Mutating a nanobody against a bacterial type III effector

The target was a bacterial type III effector, or possibly one domain of it. The site was made mostly of loops, several rich in aspartate and asparagine, together with some strand and helix residues.

Target sequence: MPITTFINKVKTNQSVSFDDTMHIINEHYQYTPTTFSNGLGDNSVTNAAGSNEGSCKIFAFAQLNQLDQQHTLNLFGDFYHQDVLNDPDGNDHQNIRNFMQYGWEGIQFSETNSLRLK

Starting binder, a nanobody of 125 residues: DVQLVESGGGLVQPGGSLRLSCAASGFTFSSYNAGWFRQAPGKEREFIGAISRRGDETYYAISERGRFTISRDNSKNTLYLQMNSLRPEDTAVYYCAAKDKRRGIITKPENYNYWGQGTLVTVSS

Nothing was measured in the laboratory: all structures and effects on binding were computed. Residues are numbered sequentially along each chain, not by an antibody scheme.

In the starting model, the binder's CDR2 and adjoining framework lay against target V45 to N52 and D92 to Q94. CDR1 reached target N91, while CDR3 stretched from the target loop around D89 across to D42.

Trial 1 was K108R, in CDR3. After this mutation, the binder was predicted to bind more loosely. The lysine had rested against target D42 and formed a salt bridge with it. Arginine keeps the charge but ends in a broader, flatter group, so shape may matter here, although the variant could not be placed reliably enough to tell.

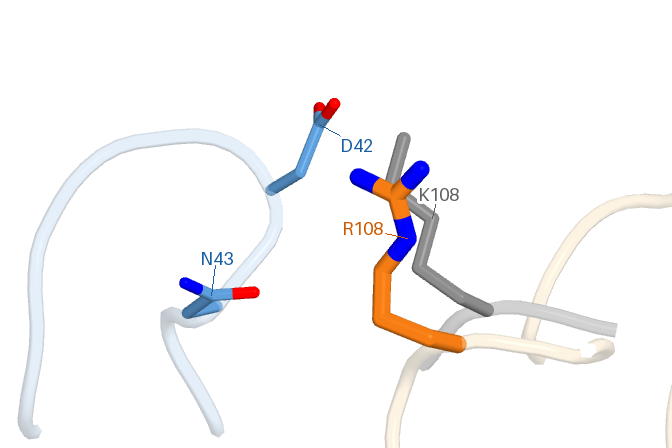
K108R beside target D42 and N43, with the old side chain in gray, the new one in orange and the target's residues in blue. The close-ups each come from a single predicted structure, whose polar contacts are dashed; only those that persist from model to model count as bonds in the text.

Trial 2 modified CDR3 through R102N, and predicted affinity fell sharply. The arginine had shared a backbone-to-backbone hydrogen bond with target D89, which asparagine could in principle also make. The new contacts were uncertain, but the loss of positive charge beside an acidic loop is a plausible cause.

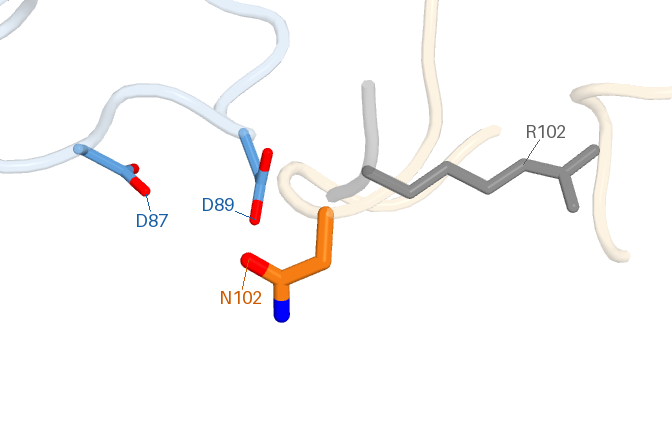
R102N with target D87 and D89.

Introduced into the best design so far, still the starting one, Y59H produced a large predicted loss of binding in trial 3. This CDR2 tyrosine had packed against target V45, N47 and Q94 and hydrogen-bonded to the Q94 backbone. Histidine is shorter and more polar, and probably could not do both jobs. No dependable model of the complex emerged.

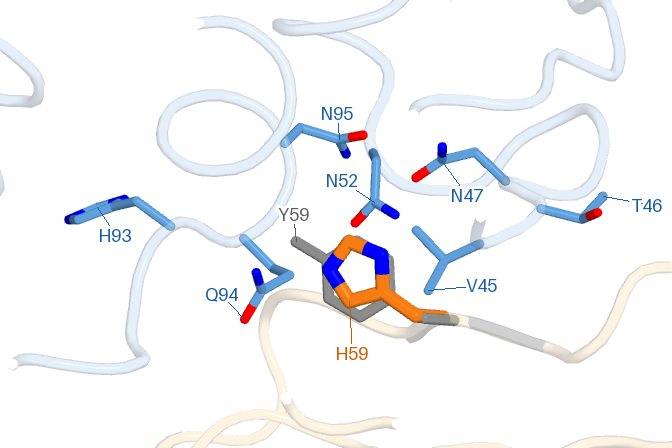
Y59H among target residues including V45, N47, Q94 and N95.

Following T58Y in trial 4, the binder was predicted to bind much more weakly. The threonine, in CDR2, had used its backbone to hydrogen-bond with target N52. A bulky ring may have disturbed that close approach, though the variant's position on the target was unresolved.

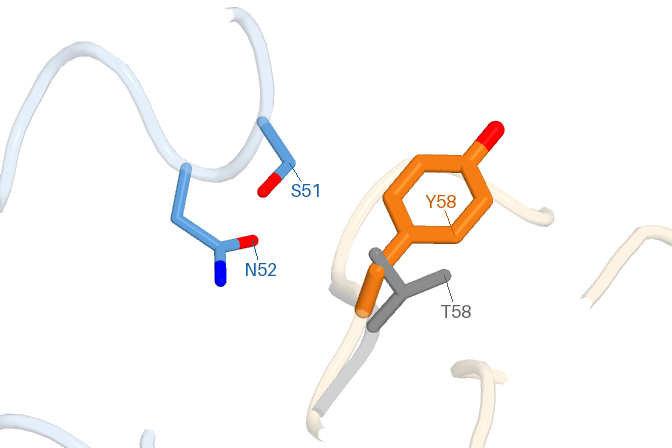
T58Y with target S51 and N52.

Trial 5 was N33D, in CDR1, after which the binder was expected to bind far more loosely. The asparagine had hydrogen-bonded to the backbone of target N91. Aspartate is similar in size, but its side chain cannot donate a hydrogen bond and brings a negative charge near target D92. Without a trustworthy structure, either remained a possible cause.

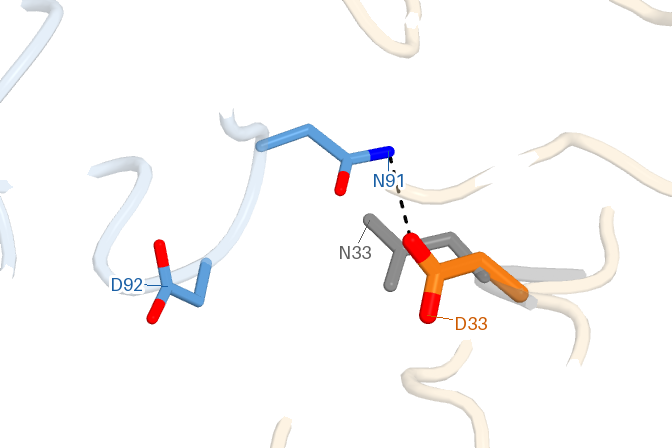
N33D with target N91 and D92.

Trial 6 changed CDR2 through D56I, and computed affinity dropped steeply. The aspartate had only grazed target N52, and the variant could not be positioned with confidence. The contacts did not explain this result.

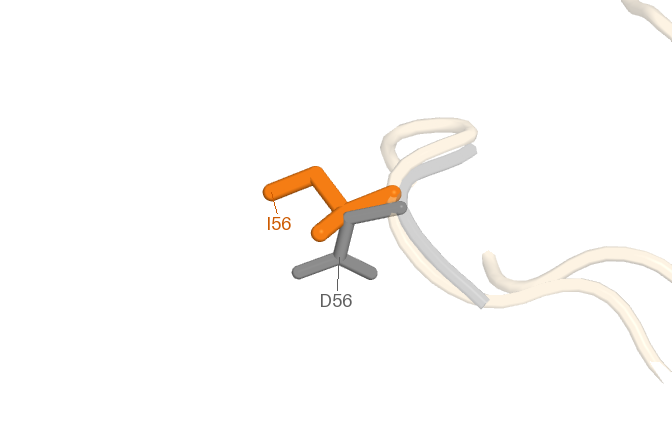
D56I, with no target residue near enough to be drawn.

In trial 7, introducing K101S produced a large loss in predicted binding. This CDR3 lysine had made only glancing contact with target D87, D89, G90 and N91, and the serine's contacts were unresolved. Opposite charges attract without touching, so the lysine may have helped hold CDR3 near these aspartates.

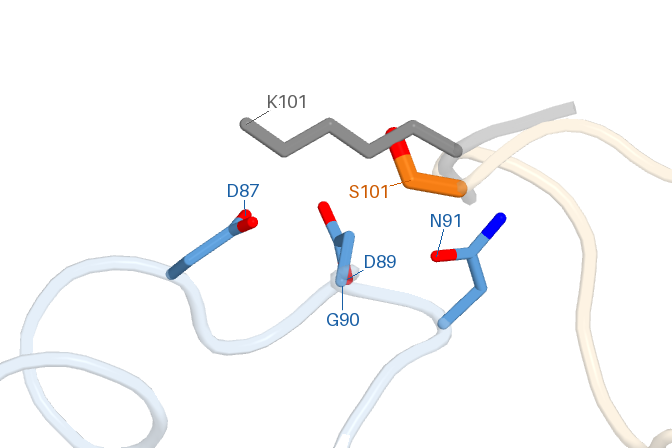
K101S with target D87, D89, G90 and N91.

Following Y59K in trial 8, the binder was expected to bind far more weakly, and its placement was unreliable. Lysine is long, but it is flexible and charged and offers no flat face to target V45, N47 and Q94. Together with the histidine result, this suggested that the site suits tyrosine's combination of a broad ring and a hydroxyl.

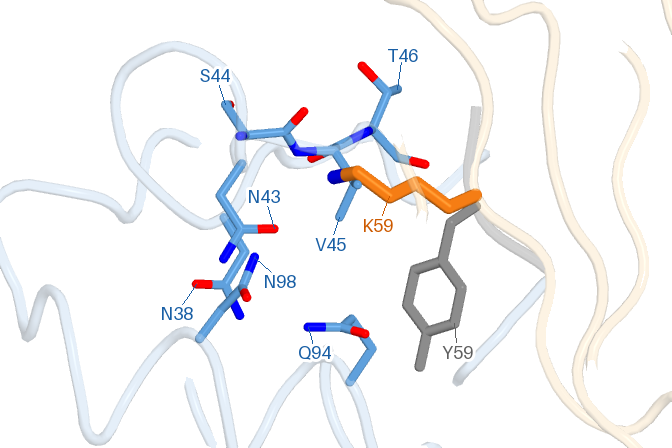
Y59K laid onto the earlier design's pose, among target residues including N43, V45, T46 and Q94.

Trial 9 was R103S, in CDR3. After it, the binder was predicted to bind tighter, and this variant became the best design so far. The arginine had formed a salt bridge with target D89 and a hydrogen bond to the backbone of target P88. Serine gave up both, while keeping the backbone-to-backbone bond and the packing with D89. The contacts alone did not explain the gain; perhaps a small side chain let the loop settle with less strain.

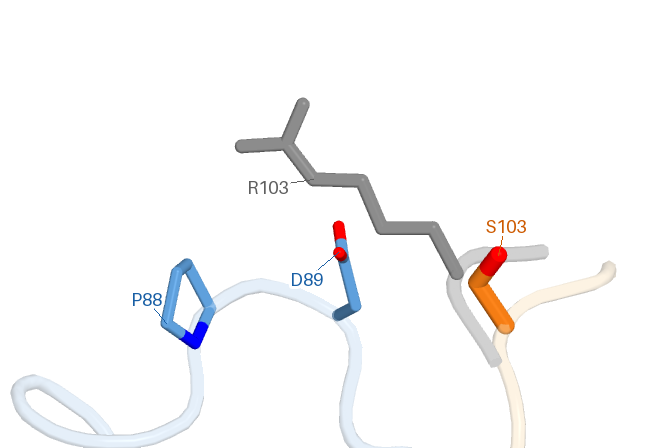
R103S with target P88 and D89.

Trial 10 modified that design through T58I, and predicted affinity rose, so the mutation was kept alongside R103S. Isoleucine lost threonine's hydrogen bond to target S51 but preserved the backbone bond to target N52. Next door, binder Y59 gained packing against target N95 and a hydrogen bond to its backbone, while binder R102 lost a salt bridge it had by then formed with target D87. A moderately sized hydrophobic residue may have seated Y59 better, where a ring at position 58 had perhaps been too bulky.

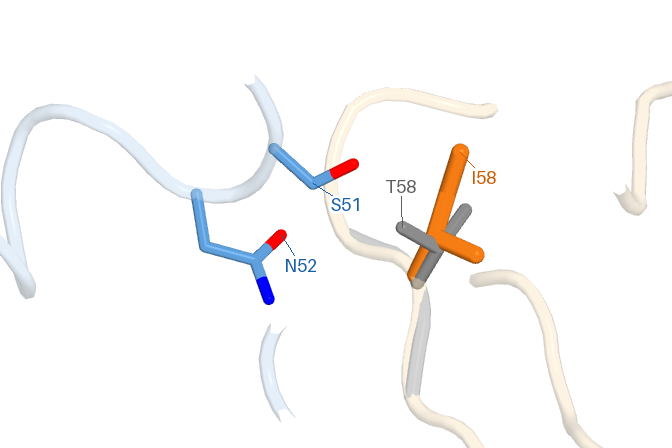
T58I with target S51 and N52.

Introduced into the best design so far in trial 11, I105S produced a loss in predicted binding. The CDR3 isoleucine had leaned against target N43, and serine hydrogen-bonded to it instead. A new hydrogen bond must compete with water, and this one apparently did not repay the lost packing.

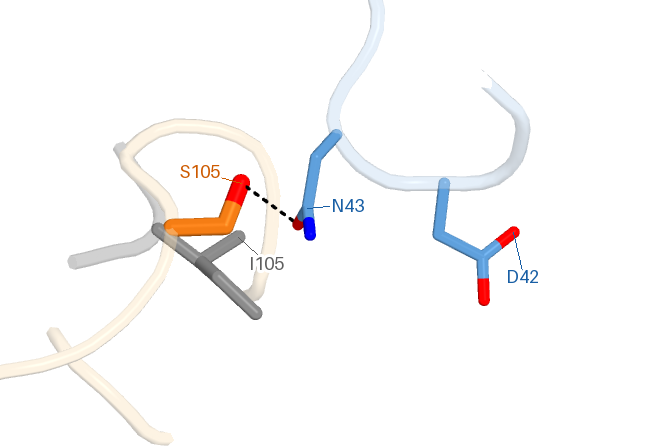
I105S with target D42 and N43.

Following E57N in trial 12, modelled binding was much weaker. The CDR2 glutamate had hydrogen-bonded to both the backbone and the side chain of target H93. Asparagine is shorter and neutral, so it probably could not reproduce that grip, though its own contacts could not be established.

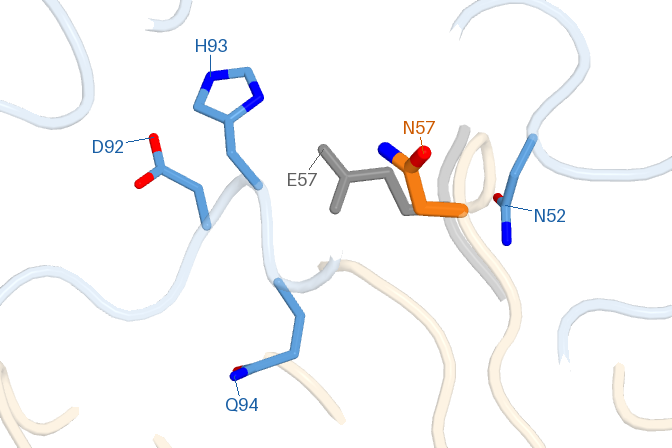
E57N with target N52, D92, H93 and Q94.

After I106N in trial 13, the binder was predicted to bind far more loosely. This CDR3 isoleucine had packed against target V45 and Q94, both also touched by binder Y59. The variant gave no reliable structure, but a polar amide would be expected to fit this shared patch poorly.

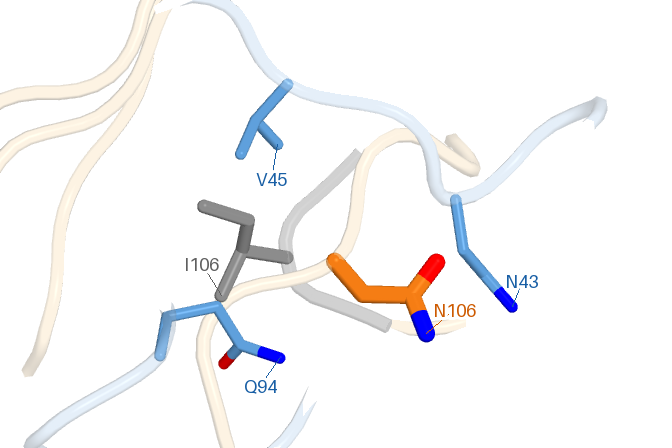
I106N with target N43, V45 and Q94.

Trial 14 altered CDR3 through G104T, and predicted affinity rose, making T58I/R103S/G104T the best design so far. Glycine had scarcely reached target G90 and Q94. Threonine packed against target R97 in the helix and hydrogen-bonded to Q94 through its own backbone. Binder K99 and K101 gained hydrogen bonds to target N91, and binder R102 regained its salt bridge with target D87. In exchange, binder N33 lost a bond to the N91 side chain, and binder S103 its packing on target D89. Replacing flexible glycine may have both filled a gap and steadied the loop.

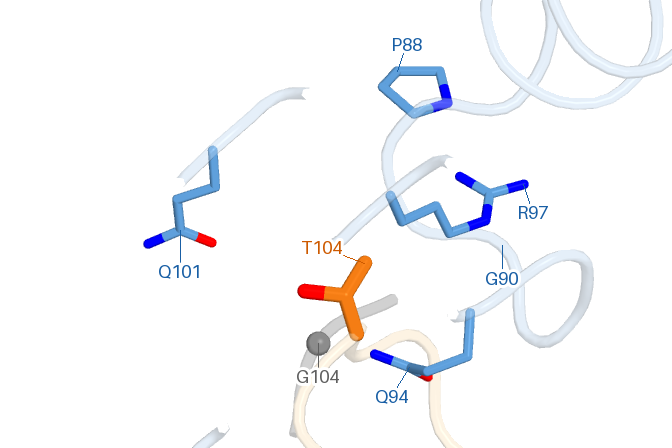
G104T among target residues including G90, Q94 and R97.

In trial 15, introducing the reversion S103R produced a predicted loss of binding. Serine had held target D89 backbone to backbone, whereas the restored arginine hardly touched it. Binder E57 gained a hydrogen bond to target H93, but binder K99 and K101 lost theirs to target N91, and binder T104 came away from target R97. As in trial 9, the loop seemed to sit better with the smaller residue.

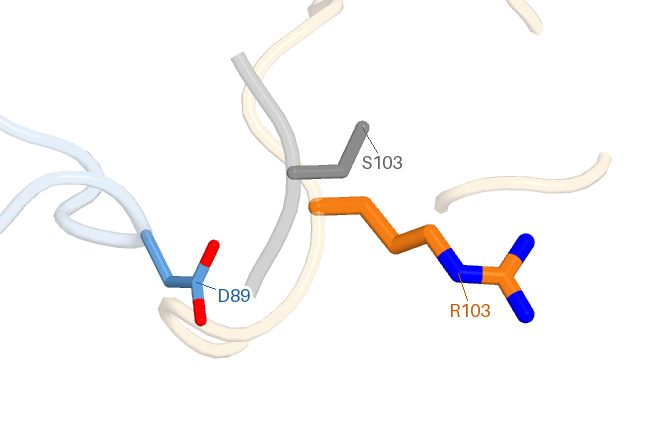
S103R with target D89.

Following I58L in trial 16, the binder was predicted to bind about as strongly as before, and isoleucine stayed. Leucine kept the backbone bond to target N52 and added packing against target S51. The position appeared to accept either branching pattern in a hydrophobic side chain of this size.

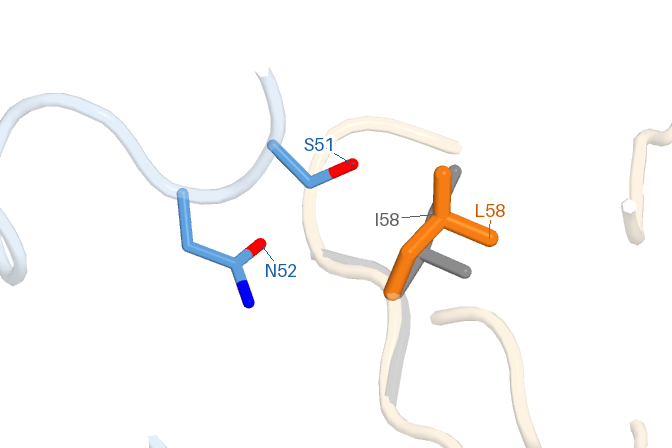
I58L with target S51 and N52.

After N33Y in trial 17, the binder was expected to bind more loosely. Tyrosine lay against target N91 instead of hydrogen-bonding to its backbone, and binder K99 and K101 also lost their bonds to N91. The salt bridge to target D87 passed from binder R102 to K101. New links from binder R53 to target D92 and from binder E57 to target H93 apparently did not compensate.

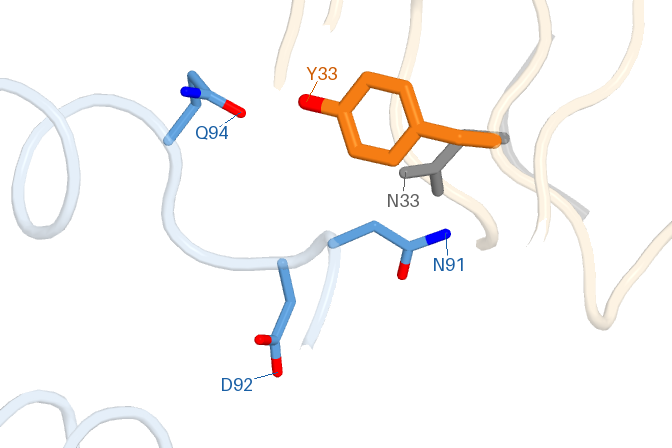
N33Y with target N91, D92 and Q94.

Trial 18 modified the same position through N33G, and predicted affinity fell. Glycine lost the bond to the backbone of target N91 and barely reached that residue. Binder D100 and K101 lost their bonds to N91, and binder K99 switched to bonding through its backbone, while the R53 and E57 links of the previous trial appeared again. With aspartate, tyrosine and glycine all ranking lower, the asparagine amide seemed to help organize the hydrogen bonds around N91.

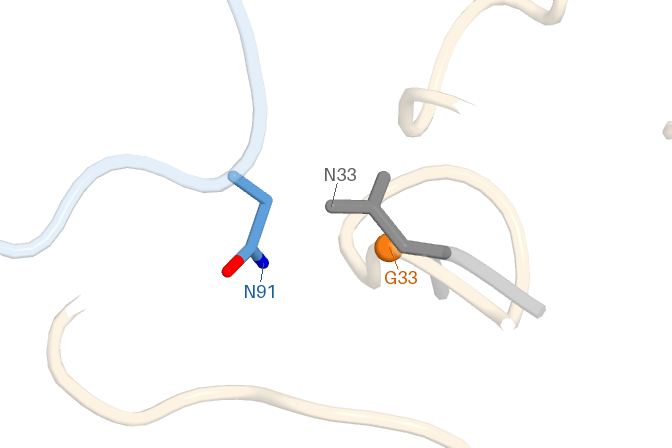
N33G with target N91.

The best design overall was T58I/R103S/G104T. It was predicted to bind far better than the start, and its interface was modelled with confidence.

Final sequence: DVQLVESGGGLVQPGGSLRLSCAASGFTFSSYNAGWFRQAPGKEREFIGAISRRGDEIYYAISERGRFTISRDNSKNTLYLQMNSLRPEDTAVYYCAAKDKRSTIITKPENYNYWGQGTLVTVSS

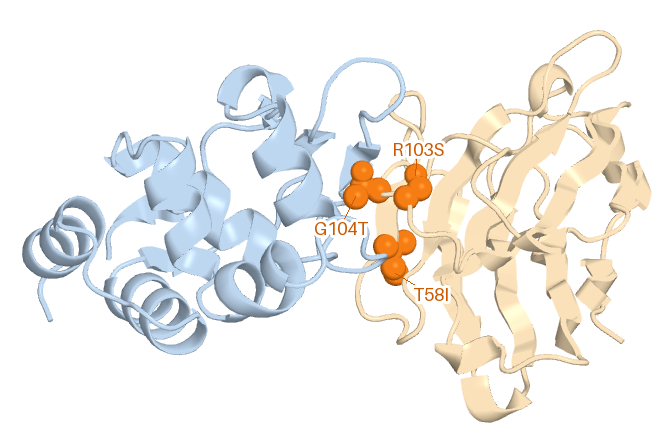
The whole final complex, with the target in pale blue, the binder in pale orange and the side chains of T58I/R103S/G104T as orange spheres.

The predictions favor a binder that covers target V45 and Q94 with tyrosine at 59 and isoleucine at 106, and packs on target N43 with isoleucine at 105. Around this packing, they favor specific polar partners: asparagine at 33 for target N91, glutamate at 57 for target H93, lysine at 108 for target D42, and positive side chains at 101 and 102 near target D87 and D89. They also prefer isoleucine or leucine at 58, a small serine at 103, and threonine at 104 to reach the helix.

The predictions argue against polar replacements at 59, 105 and 106, a bulky ring at 58, and any of the tested substitutes for binder N33, especially an acidic one. They also disfavor arginine at 103, despite the acidic loop nearby. Light contact was no guarantee that a residue could be changed freely, as binder D56 and K101 both showed.